# Substitutions in a minibinder against an FprA family flavoprotein

The binder covered a largely helical surface of a bacterial FprA family A-type flavoprotein. There, alanine, methionine and phenylalanine side chains formed a nonpolar patch among charged aspartate, arginine, lysine and glutamate residues. All structures and binding effects described here were computed predictions, not measurements.

Target sequence: MRKVAIVYTTQTGETEKMAESIADGVRAAGGEATLMKMEDVKDPAILNDFDAIALGSPTQEAKEIPAAAEFMERLAASGVTGKYCNAFGSYGWSGEAPYHLALKAERECGMKMIGEPLKAQQGIRDTDLDVCRAFGMKMVFGE

Starting binder, 70 residues: MSPTAEELGRVLQRLFEEDERGNPSDERVREIMNREFAKLGIDNPDYIAEIIELFMRQLARRRRERRARR

Computed backbone of the complex, before any changes:
Amino acid sequence: MRKVAIVYTTQTGETEKMAESIADGVRAAGGEATLMKMEDVKDPAILNDFDAIALGSPTQEAKEIPAAAEFMERLAASGVTGKYCNAFGSYGWSGEAPYHLALKAERECGMKMIGEPLKAQQGIRDTDLDVCRAFGMKMVFGE
Amino acid sequence: MSPTAEELGRVLQRLFEEDERGNPSDERVREIMNREFAKLGIDNPDYIAEIIELFMRQLARRRRERRARR
């Protein structure tokens, strides 16, 4: 059973809705999902207990919000590496955060990226949540 | 977990169980999965195809693990 950490930050709750649906998808695929706020993960070494990591941040000013940038610095410095990984987040205008997180995870943390990052526009629709569930299933099945 | 995600999870688990008995065929598994993804309303065929291929790889891995235990 694949253990998936869903580690995210949120401002308006939109990225949190995505994270919850991703967790639903993980569980539907037979995985174990653990939701964590980036702000609450002071020592990323706890992520060594997981097989896969989904990273979430809304986009603000064409990048991830500060809590996510700070978390990614901690993750890169921690030595946690080689996990299956992907990124997600909500946006108002352009949605760069998941792509920036994915690039950092691969290049700075040595993560094994599984699939394309997921962005969803504010006003999260039921169809967006369905895609989030599929994203979660890929976190379990993907290699 | 939403009711749709629970229903999909039950179908996937049933497919794993039936695969242990040599049923259903790979073609039938793909048909069932496409039907279940249509129920989810996902309108991205390449995304659906990717997930199906990942699931088929999972079935192949489980088959190898079963053979290794014999």
């Amino acid at each position: 059973m694949r253990k998936v950490a869903i580690v995210y930050t949120t401002q308006t709750g939109e990225t949190e809705k995505m994270a919850e649906s991703i967790a639903d998808g993980v569980r539907a695929a037979g995985g174990e999902a653990t939701l964590m706020k980036m702000e609450d993960v002071k020592d990323p070494a706890i992520l060594n207990d997981f097989d896969a990591i989904a990273l979430g941040s809304p986009t603000q000013e064409a990048k991830e919000i500060p809590a996510a940038a700070e978390f990614m610095e901690r993750l890169a410095a921690s030595g946690v590496t080689g996990k299956y990984c992907n990124a997600f987040g909500s946006y108002g205008w352009s949605g760069e955060a998941p792509y920036h997180l994915a690039l950092k995870a691969e290049r700075e943390c040595g993560m094994k990226m599984i699939g394309e990052p997921l962005k969803a526009q504010q006003g999260i629709r039921d169809t967006d949540l369905d895609v989030c569930r599929a994203f979660g299933m890929k976190m379990v099945f993907g290699e | 977990m939403s009711p749709t995600a629970e229903e999909l999870g039950r179908v996937l688990q049933r497919l794993f169980e039936e695969d242990e008995r040599g049923n259903p065929s790979d073609e039938r598994v793909r048909e069932i999965m496409n039907r279940e993804f249509a129920k989810l309303g996902i309108d991205n065929p390449d995304y659906i195809a990717e997930i199906i291929e990942l699931f088929m790889r999972q079935l192949a891995r489980r088959r190898r693990e079963r053979r290794a235990r014999r």

In the starting model, binder Met1 lay against target Asp24, Arg27 and Ala28. Binder Leu8, Phe37 and Ile51 met target Met137, while binder Leu12, Phe16, Phe55 and Gln58 gathered around target Phe141. Binder Glu50 and Arg61 formed salt bridges with target Lys138 and Glu143, respectively.

Each variant was made from the incumbent, the best design up to that point, and compared with it. Residues belong to the binder unless marked as the target's.

1. Swapped into the starting design, Ala5 to Asp and Phe16 to Leu impaired predicted binding. In helix 1, Ala5 had grazed target Asp24, Ala28 and Arg133, and Phe16 had rested on target Phe141. The variant could not be placed reliably. An acid near target Asp24 or the loss of an aromatic pairing may have been responsible.

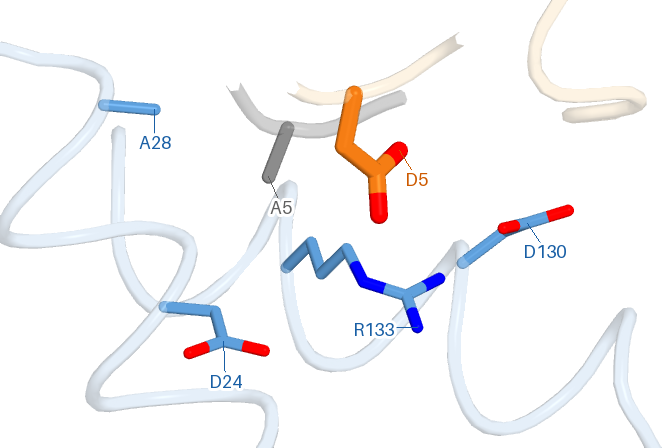
Ala5 to Asp, overlaid on the earlier design's pose, with the old side chain gray, the new one orange and target Asp24, Ala28, Asp130 and Arg133 blue. Here and below, any dashes link polar atoms that lie close in one sampled model; only those that persist from model to model count as bonds in the text.

2. For Ala5 to Met with Phe55 to Met, the prediction was no real difference. Met5 reached target Arg133, and Met55 in helix 3 took over the contact with target Phe141, suggesting that a flexible nonpolar chain could stand in for the ring. The starting design remained the incumbent.

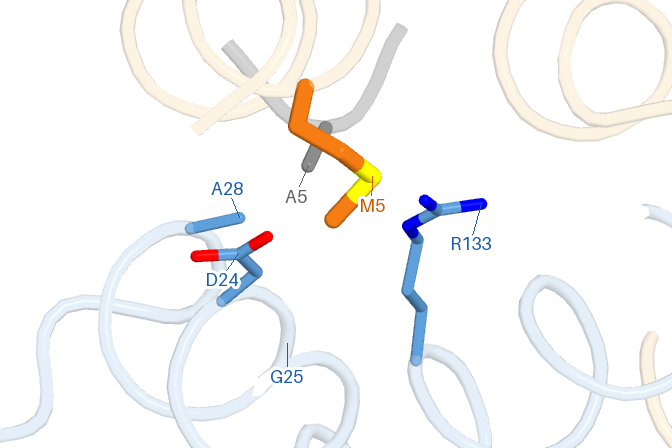
Ala5 to Met, with target Asp24, Gly25, Ala28 and Arg133.

3. Leu12 to Met and Leu54 to Ile were modeled together and appeared to leave binding unaffected. Met12 kept target Phe141 and added target Met137. Ile54 held target Lys138 and traded target Gly142 for target Met137 and Phe141. Leu8 lost its contact with target Met137, perhaps offsetting these gains, and neither substitution was kept.

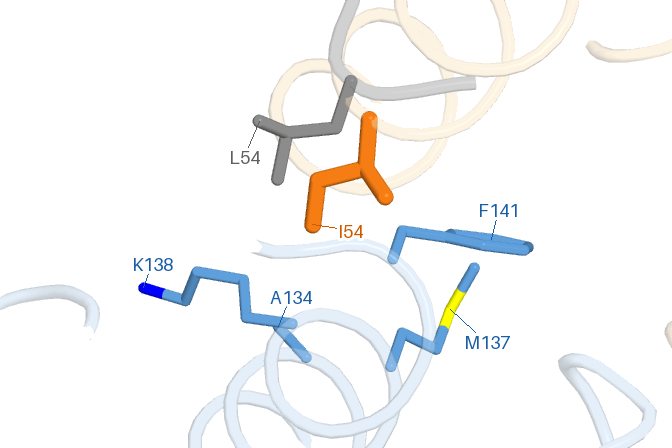
Leu54 to Ile, with the old binder overlaid on the new pose beside target Ala134, Met137, Lys138 and Phe141.

4. Introducing Tyr47 to Phe and Leu54 to Lys weakened predicted binding. Tyr47 had lain against target Val131, Ala134 and Lys138 and hydrogen-bonded to the backbone of target Phe135. Phenylalanine lacked the hydroxyl for that bond, and Lys54 may have repelled target Lys138. No dependable pose was available to check either idea.

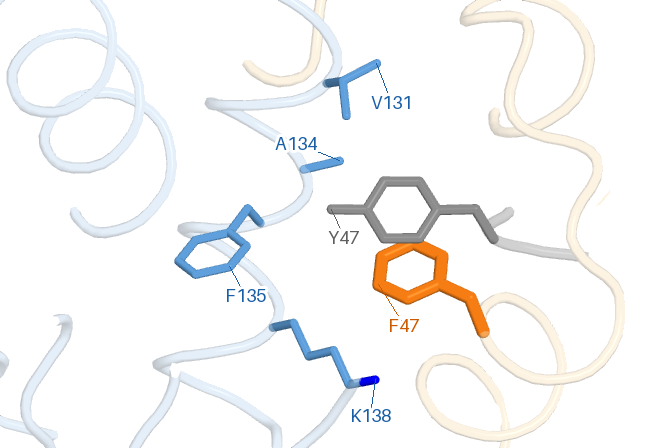
Tyr47 to Phe, with target Val131, Ala134, Phe135 and Lys138.

5. The computed verdict on Ser2 to Asp with Arg62 to Val was little change. Ser2, in the N-terminal loop, had only brushed target Asp24, whereas Asp2 made a backbone hydrogen bond to it. Position 62 had no lasting target contact in either form, although Arg61 now leaned on target Glu143. The incumbent stayed.

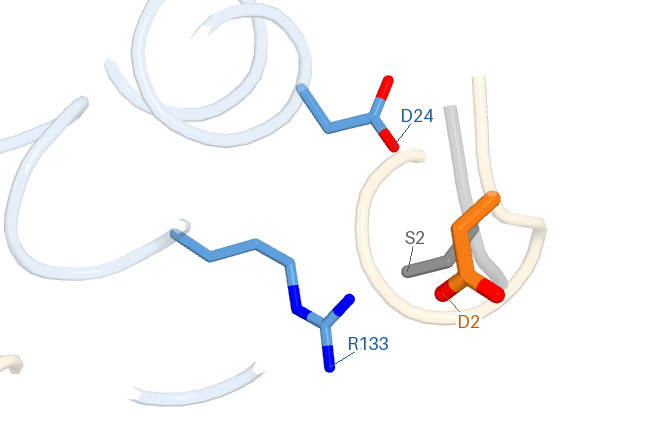
Ser2 to Asp, with target Asp24 and Arg133.

6. Modeled together, Ala5 to Ser and Arg64 to Ala appeared to enhance binding. Ser5 settled against target Asp24, which alanine had only skimmed, and a small polar side chain plausibly suited this charged edge. Position 64 made no stable target contact before or after, but an indirect contribution could not be excluded. Both substitutions were carried forward.

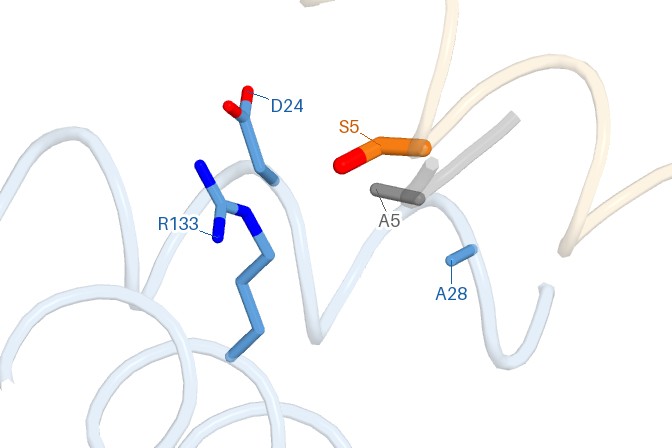
Ala5 to Ser, with target Asp24, Ala28 and Arg133.

7. Placed in the new incumbent, Leu12 to Trp and Tyr47 to Glu greatly impaired predicted binding. Leu12 had lightly touched target Ala28, Ala29 and Met137, while Tyr47 no longer had a consistent target contact. No credible pose emerged. Tryptophan may have been too bulky, and glutamate may have been unwelcome near target Asp130.

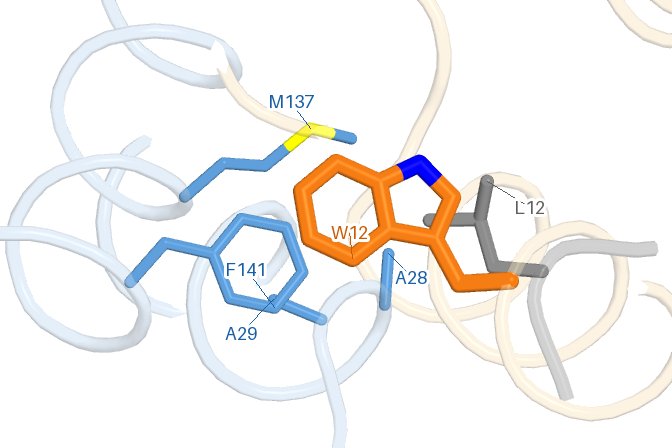
Leu12 to Trp, overlaid on the earlier design's pose, with target Ala28, Ala29, Met137 and Phe141.

8. For Ser2 to Asp with Tyr47 to Met, the prediction was much stronger binding. Asp2 formed a salt bridge with target Arg133 and a backbone hydrogen bond to target Asp24, despite the nearness of the two acids. Met47 lay against target Asp130, Val131 and Ala134, where the tyrosine had been disengaged. Thr4, Ile51 and Phe55 gained contacts with target Arg133, Ala134 and Phe141, respectively. Since Asp2 had brought no evident gain in variant 5, the benefit probably depended on Met47 or on the combination, including Ser5. This became the incumbent.

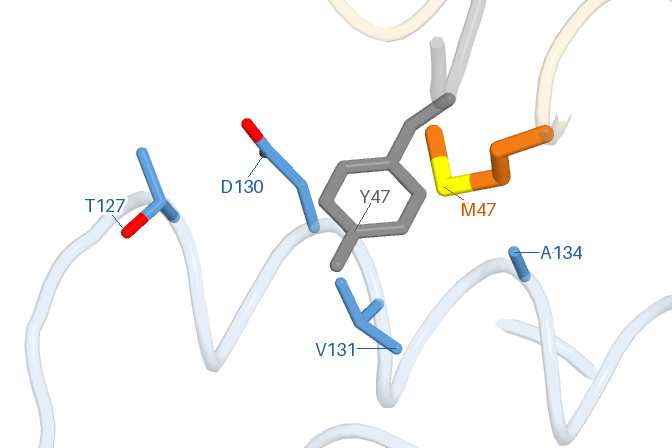
Tyr47 to Met, with target Thr127, Asp130, Val131 and Ala134.

9. When modeled, Glu50 to Met and Arg61 to Gly appeared to impair binding severely. They removed the salt bridges from helix 3 to target Lys138 and Glu143, along with Arg61's hydrogen bond to the backbone of target Phe141. Glycine may also have loosened the helix. The binder's placement became uncertain.

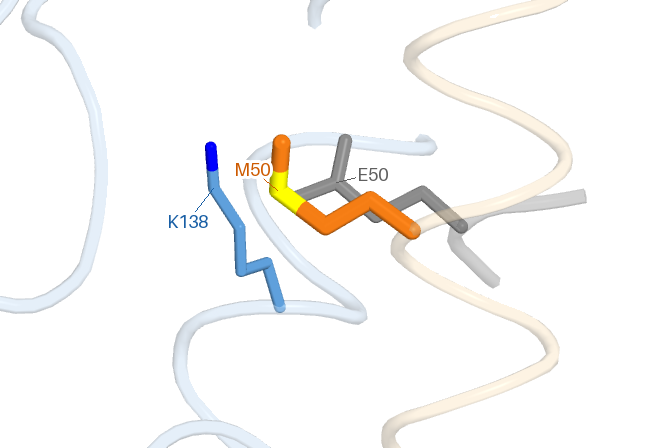
Glu50 to Met, with target Lys138.

10. Swapped into the incumbent, Asp2 to Leu and Glu50 to Met sharply reduced predicted binding. Both acids had paired with positive charges, target Arg133 and Lys138 respectively. Nonpolar replacements could not do so, which may explain why no convincing pose was found.

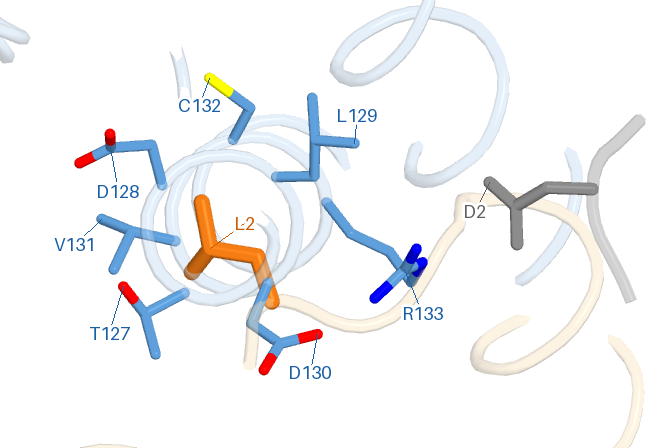
Asp2 to Leu, overlaid on the earlier design's pose, with target Thr127 through Arg133.

11. The computed verdict on Ser5 to Gln, Leu8 to Lys and Gly9 to Phe was far worse. Ser5 had touched target Asp24 and hydrogen-bonded to target Arg133. Leu8 and Gly9 had both grazed target Ala28, with Leu8 also near target Arg133 and Met137. The pose was unresolved, but crowding along helix 1 or a positive charge beside target Arg133 could have contributed.

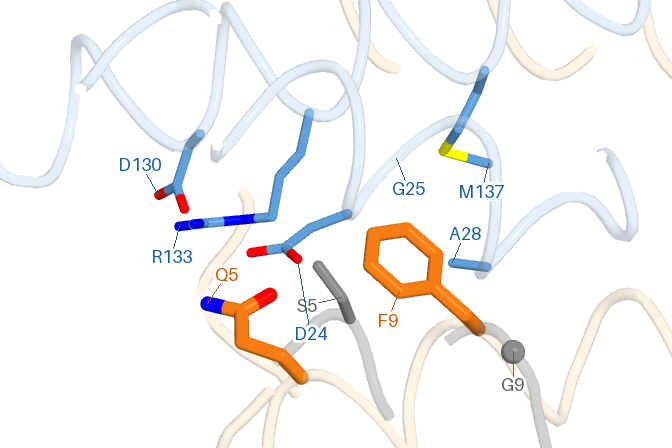
Ser5 to Gln and Gly9 to Phe, with target Asp24, Gly25, Ala28, Asp130, Arg133 and Met137.

12. Asp2 to Glu and Leu54 to Val were modeled next and appeared to weaken binding greatly. Asp2 had engaged target Asp24 and Arg133, and Leu54 had covered target Lys138 and Phe141. No trustworthy pose remained. The longer acid may have fitted poorly, or valine, shorter and less suited to helices, may have fallen short of the surface.

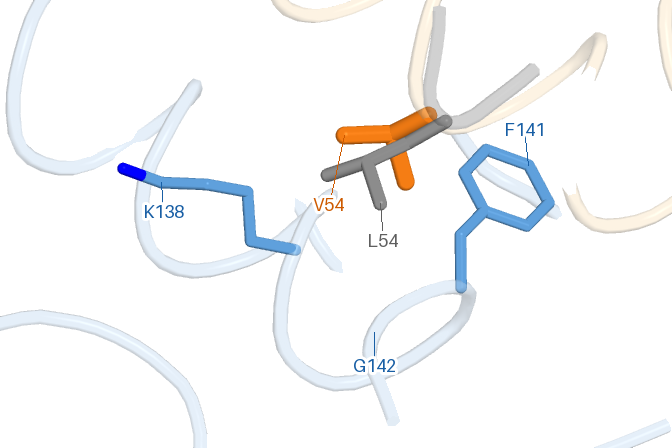
Leu54 to Val, with target Lys138, Phe141 and Gly142.

13. Introducing Thr4 to Trp and Leu8 to Trp strongly impaired predicted binding. Trp4 kept threonine's contact with target Arg133, and both rings rested on target Met137. However, the hydrogen bonds from Asp2 to target Asp24 and from Ser5 to target Arg133 disappeared. The added bulk seemed to come at the expense of these polar contacts.

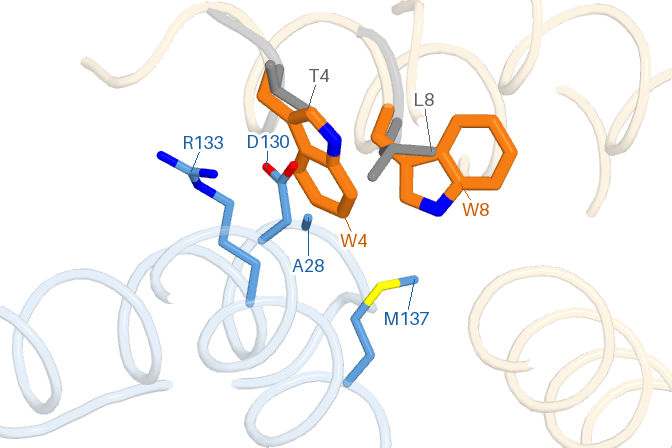
Thr4 to Trp and Leu8 to Trp, with target Ala28, Asp130, Arg133 and Met137.

14. For Met1 to Lys, Leu8 to Met and Arg61 to Ile, the prediction was much weaker binding. Met1 had lain on target Asp24 and Arg27, and lysine risked repelling the latter. Isoleucine could not reproduce Arg61's polar bonds to target Phe141 and Glu143. Leu8 had made only glancing contacts. With no reliable pose, the cause remained open.

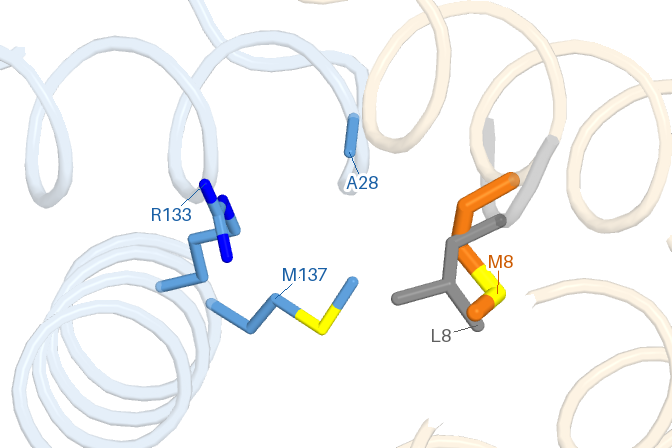
Leu8 to Met, with target Ala28, Arg133 and Met137.

15. Modeled as a set, Gly9 to His, Ile42 to Thr and Ile51 to His appeared to damage binding badly. Gly9 had sat close to target Ala28, loop residue Ile42 against target Asp130, and Ile51 against target Ala134, Met137 and Lys138. The variant found no clear placement, possibly because polar rings fitted poorly at these largely nonpolar spots.

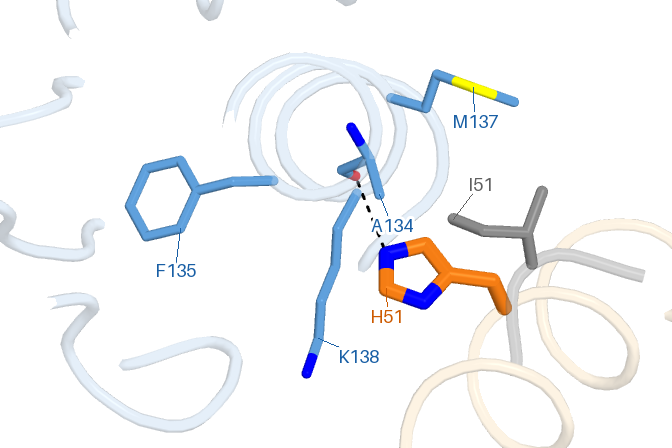
Ile51 to His, with target Ala134, Phe135, Met137 and Lys138.

16. Placed in the incumbent, Leu8 to Ile and Asn44 to Leu hardly altered predicted binding. Ile8 sat more closely on target Ala28 and Met137 than leucine had. Loop residue Asn44 had brushed target Val131, and Leu44 likewise only skimmed target Thr127, Asp130 and Val131. Neither substitution was kept.

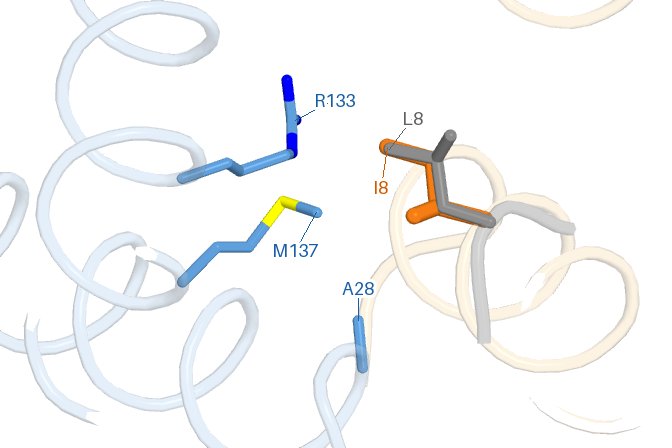
Leu8 to Ile, with target Ala28, Arg133 and Met137.

17. The computed verdict on Ile42 to Asp with Glu50 to Met was far worse. An acid replaced a nonpolar neighbor of target Asp130, the salt bridge to target Lys138 was removed, and the pose became uncertain. Every variant carrying Met50 had fared very poorly, which suggested a need for Glu50, although it was never changed alone.

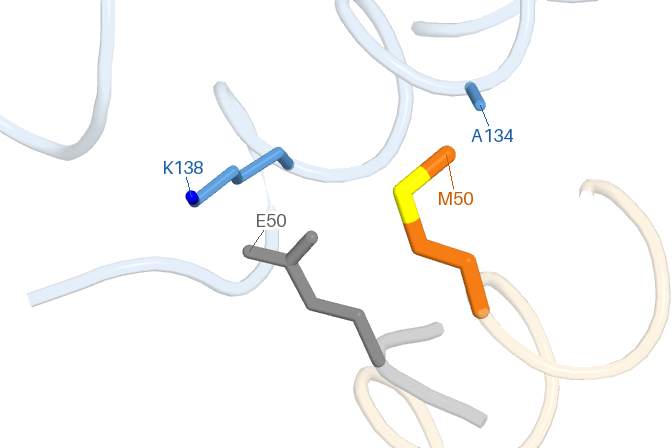
Glu50 to Met, with target Ala134 and Lys138.

18. Arg30 to Lys, Met47 to Tyr and Ile51 to Val were modeled together and appeared to enhance binding. The restored Tyr47 kept methionine's contacts with target Asp130 and Ala134 and exchanged target Val131 for target Arg133. The smaller Val51 retained only target Met137, and position 30 in helix 2 had no stable target contact. Asn44 gained a hydrogen bond to target Asp130, and Glu50 shifted its packing to target Ala134 while keeping its salt bridge. Thr4's packing and Ser5's hydrogen bond with target Arg133 were lost. The interface seemed to have resettled, so no single substitution could be credited. All three were carried forward.

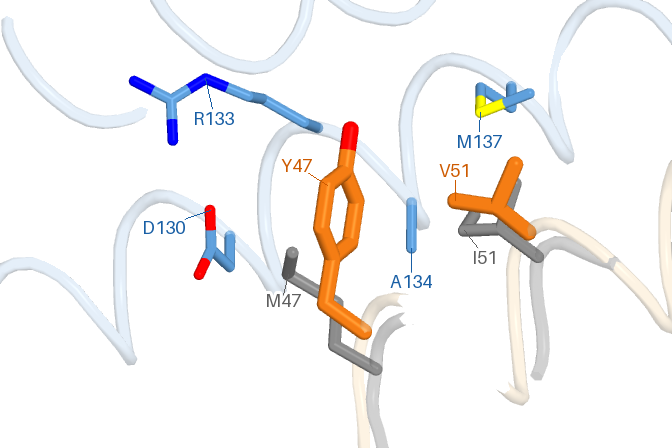
Met47 to Tyr and Ile51 to Val, with the old binder overlaid on the new pose beside target Asp130, Arg133, Ala134 and Met137.

19. Swapped into that incumbent, Ser5 to His and Phe55 to Met left predicted binding about the same. His5 leaned on target Arg133 where serine had met target Asp24, and Leu54 gained contact with target Met137. Neither side chain at position 55 engaged the target consistently. The incumbent stayed.

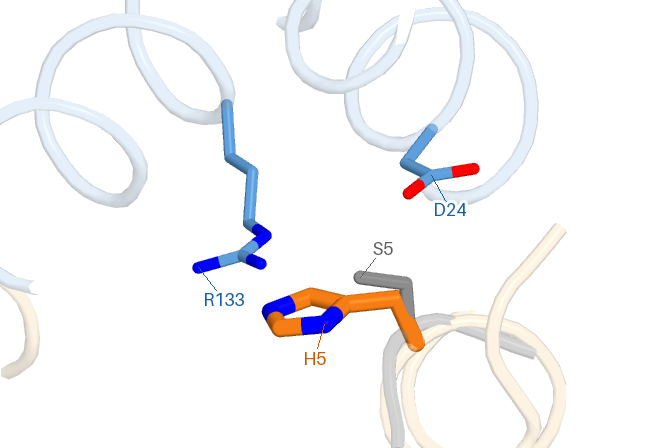
Ser5 to His, with target Asp24 and Arg133.

Variant 18 was the best design overall, with a confidently modeled interface and far better predicted binding than the start. Its net substitutions were Ser2 to Asp, Ala5 to Ser, Arg30 to Lys, Ile51 to Val and Arg64 to Ala.

Final binder: MDPTSEELGRVLQRLFEEDERGNPSDERVKEIMNREFAKLGIDNPDYIAEVIELFMRQLARRRAERRARR

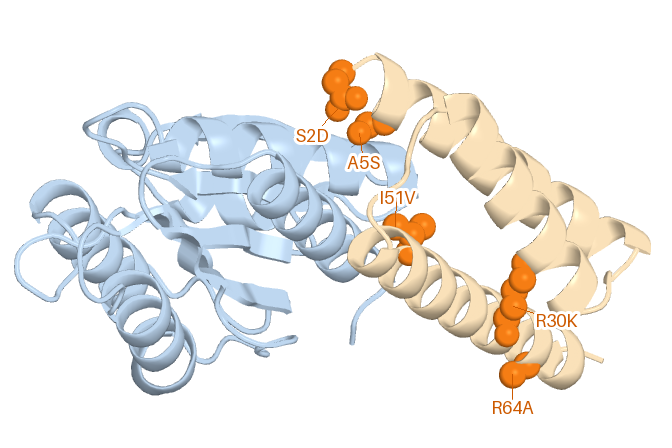
The whole final complex, with the target pale blue, the binder pale orange and side chains that differ from the start as orange spheres.

The predictions favored modest nonpolar side chains and well-placed rings across the center of this site. Val or Ile at position 51 met target Met137, Tyr or Met at 47 covered target Asp130 and Ala134, and Leu or Ile at 54 lay along target Lys138. Phe16 and Gln58 flanked target Phe141, and Met1 rested on target Asp24 and Arg27.

Around the rim, they favored matched polar partners: Asp2 for target Arg133, Glu50 for target Lys138, Asn44 for target Asp130, and Arg61 for the backbone of target Phe141. Serine suited position 5, though Met and His were tolerated in the variants that carried them.

What to avoid was less certain, because substitutions always came in combination. The predictions disfavored variants that replaced Asp2, Glu50 or Arg61, put large rings at positions 4, 8, 9 or 12, or added charge at 1, 5, 8, 42, 47 or 54. Those carrying His51 or Val54 also fared very poorly.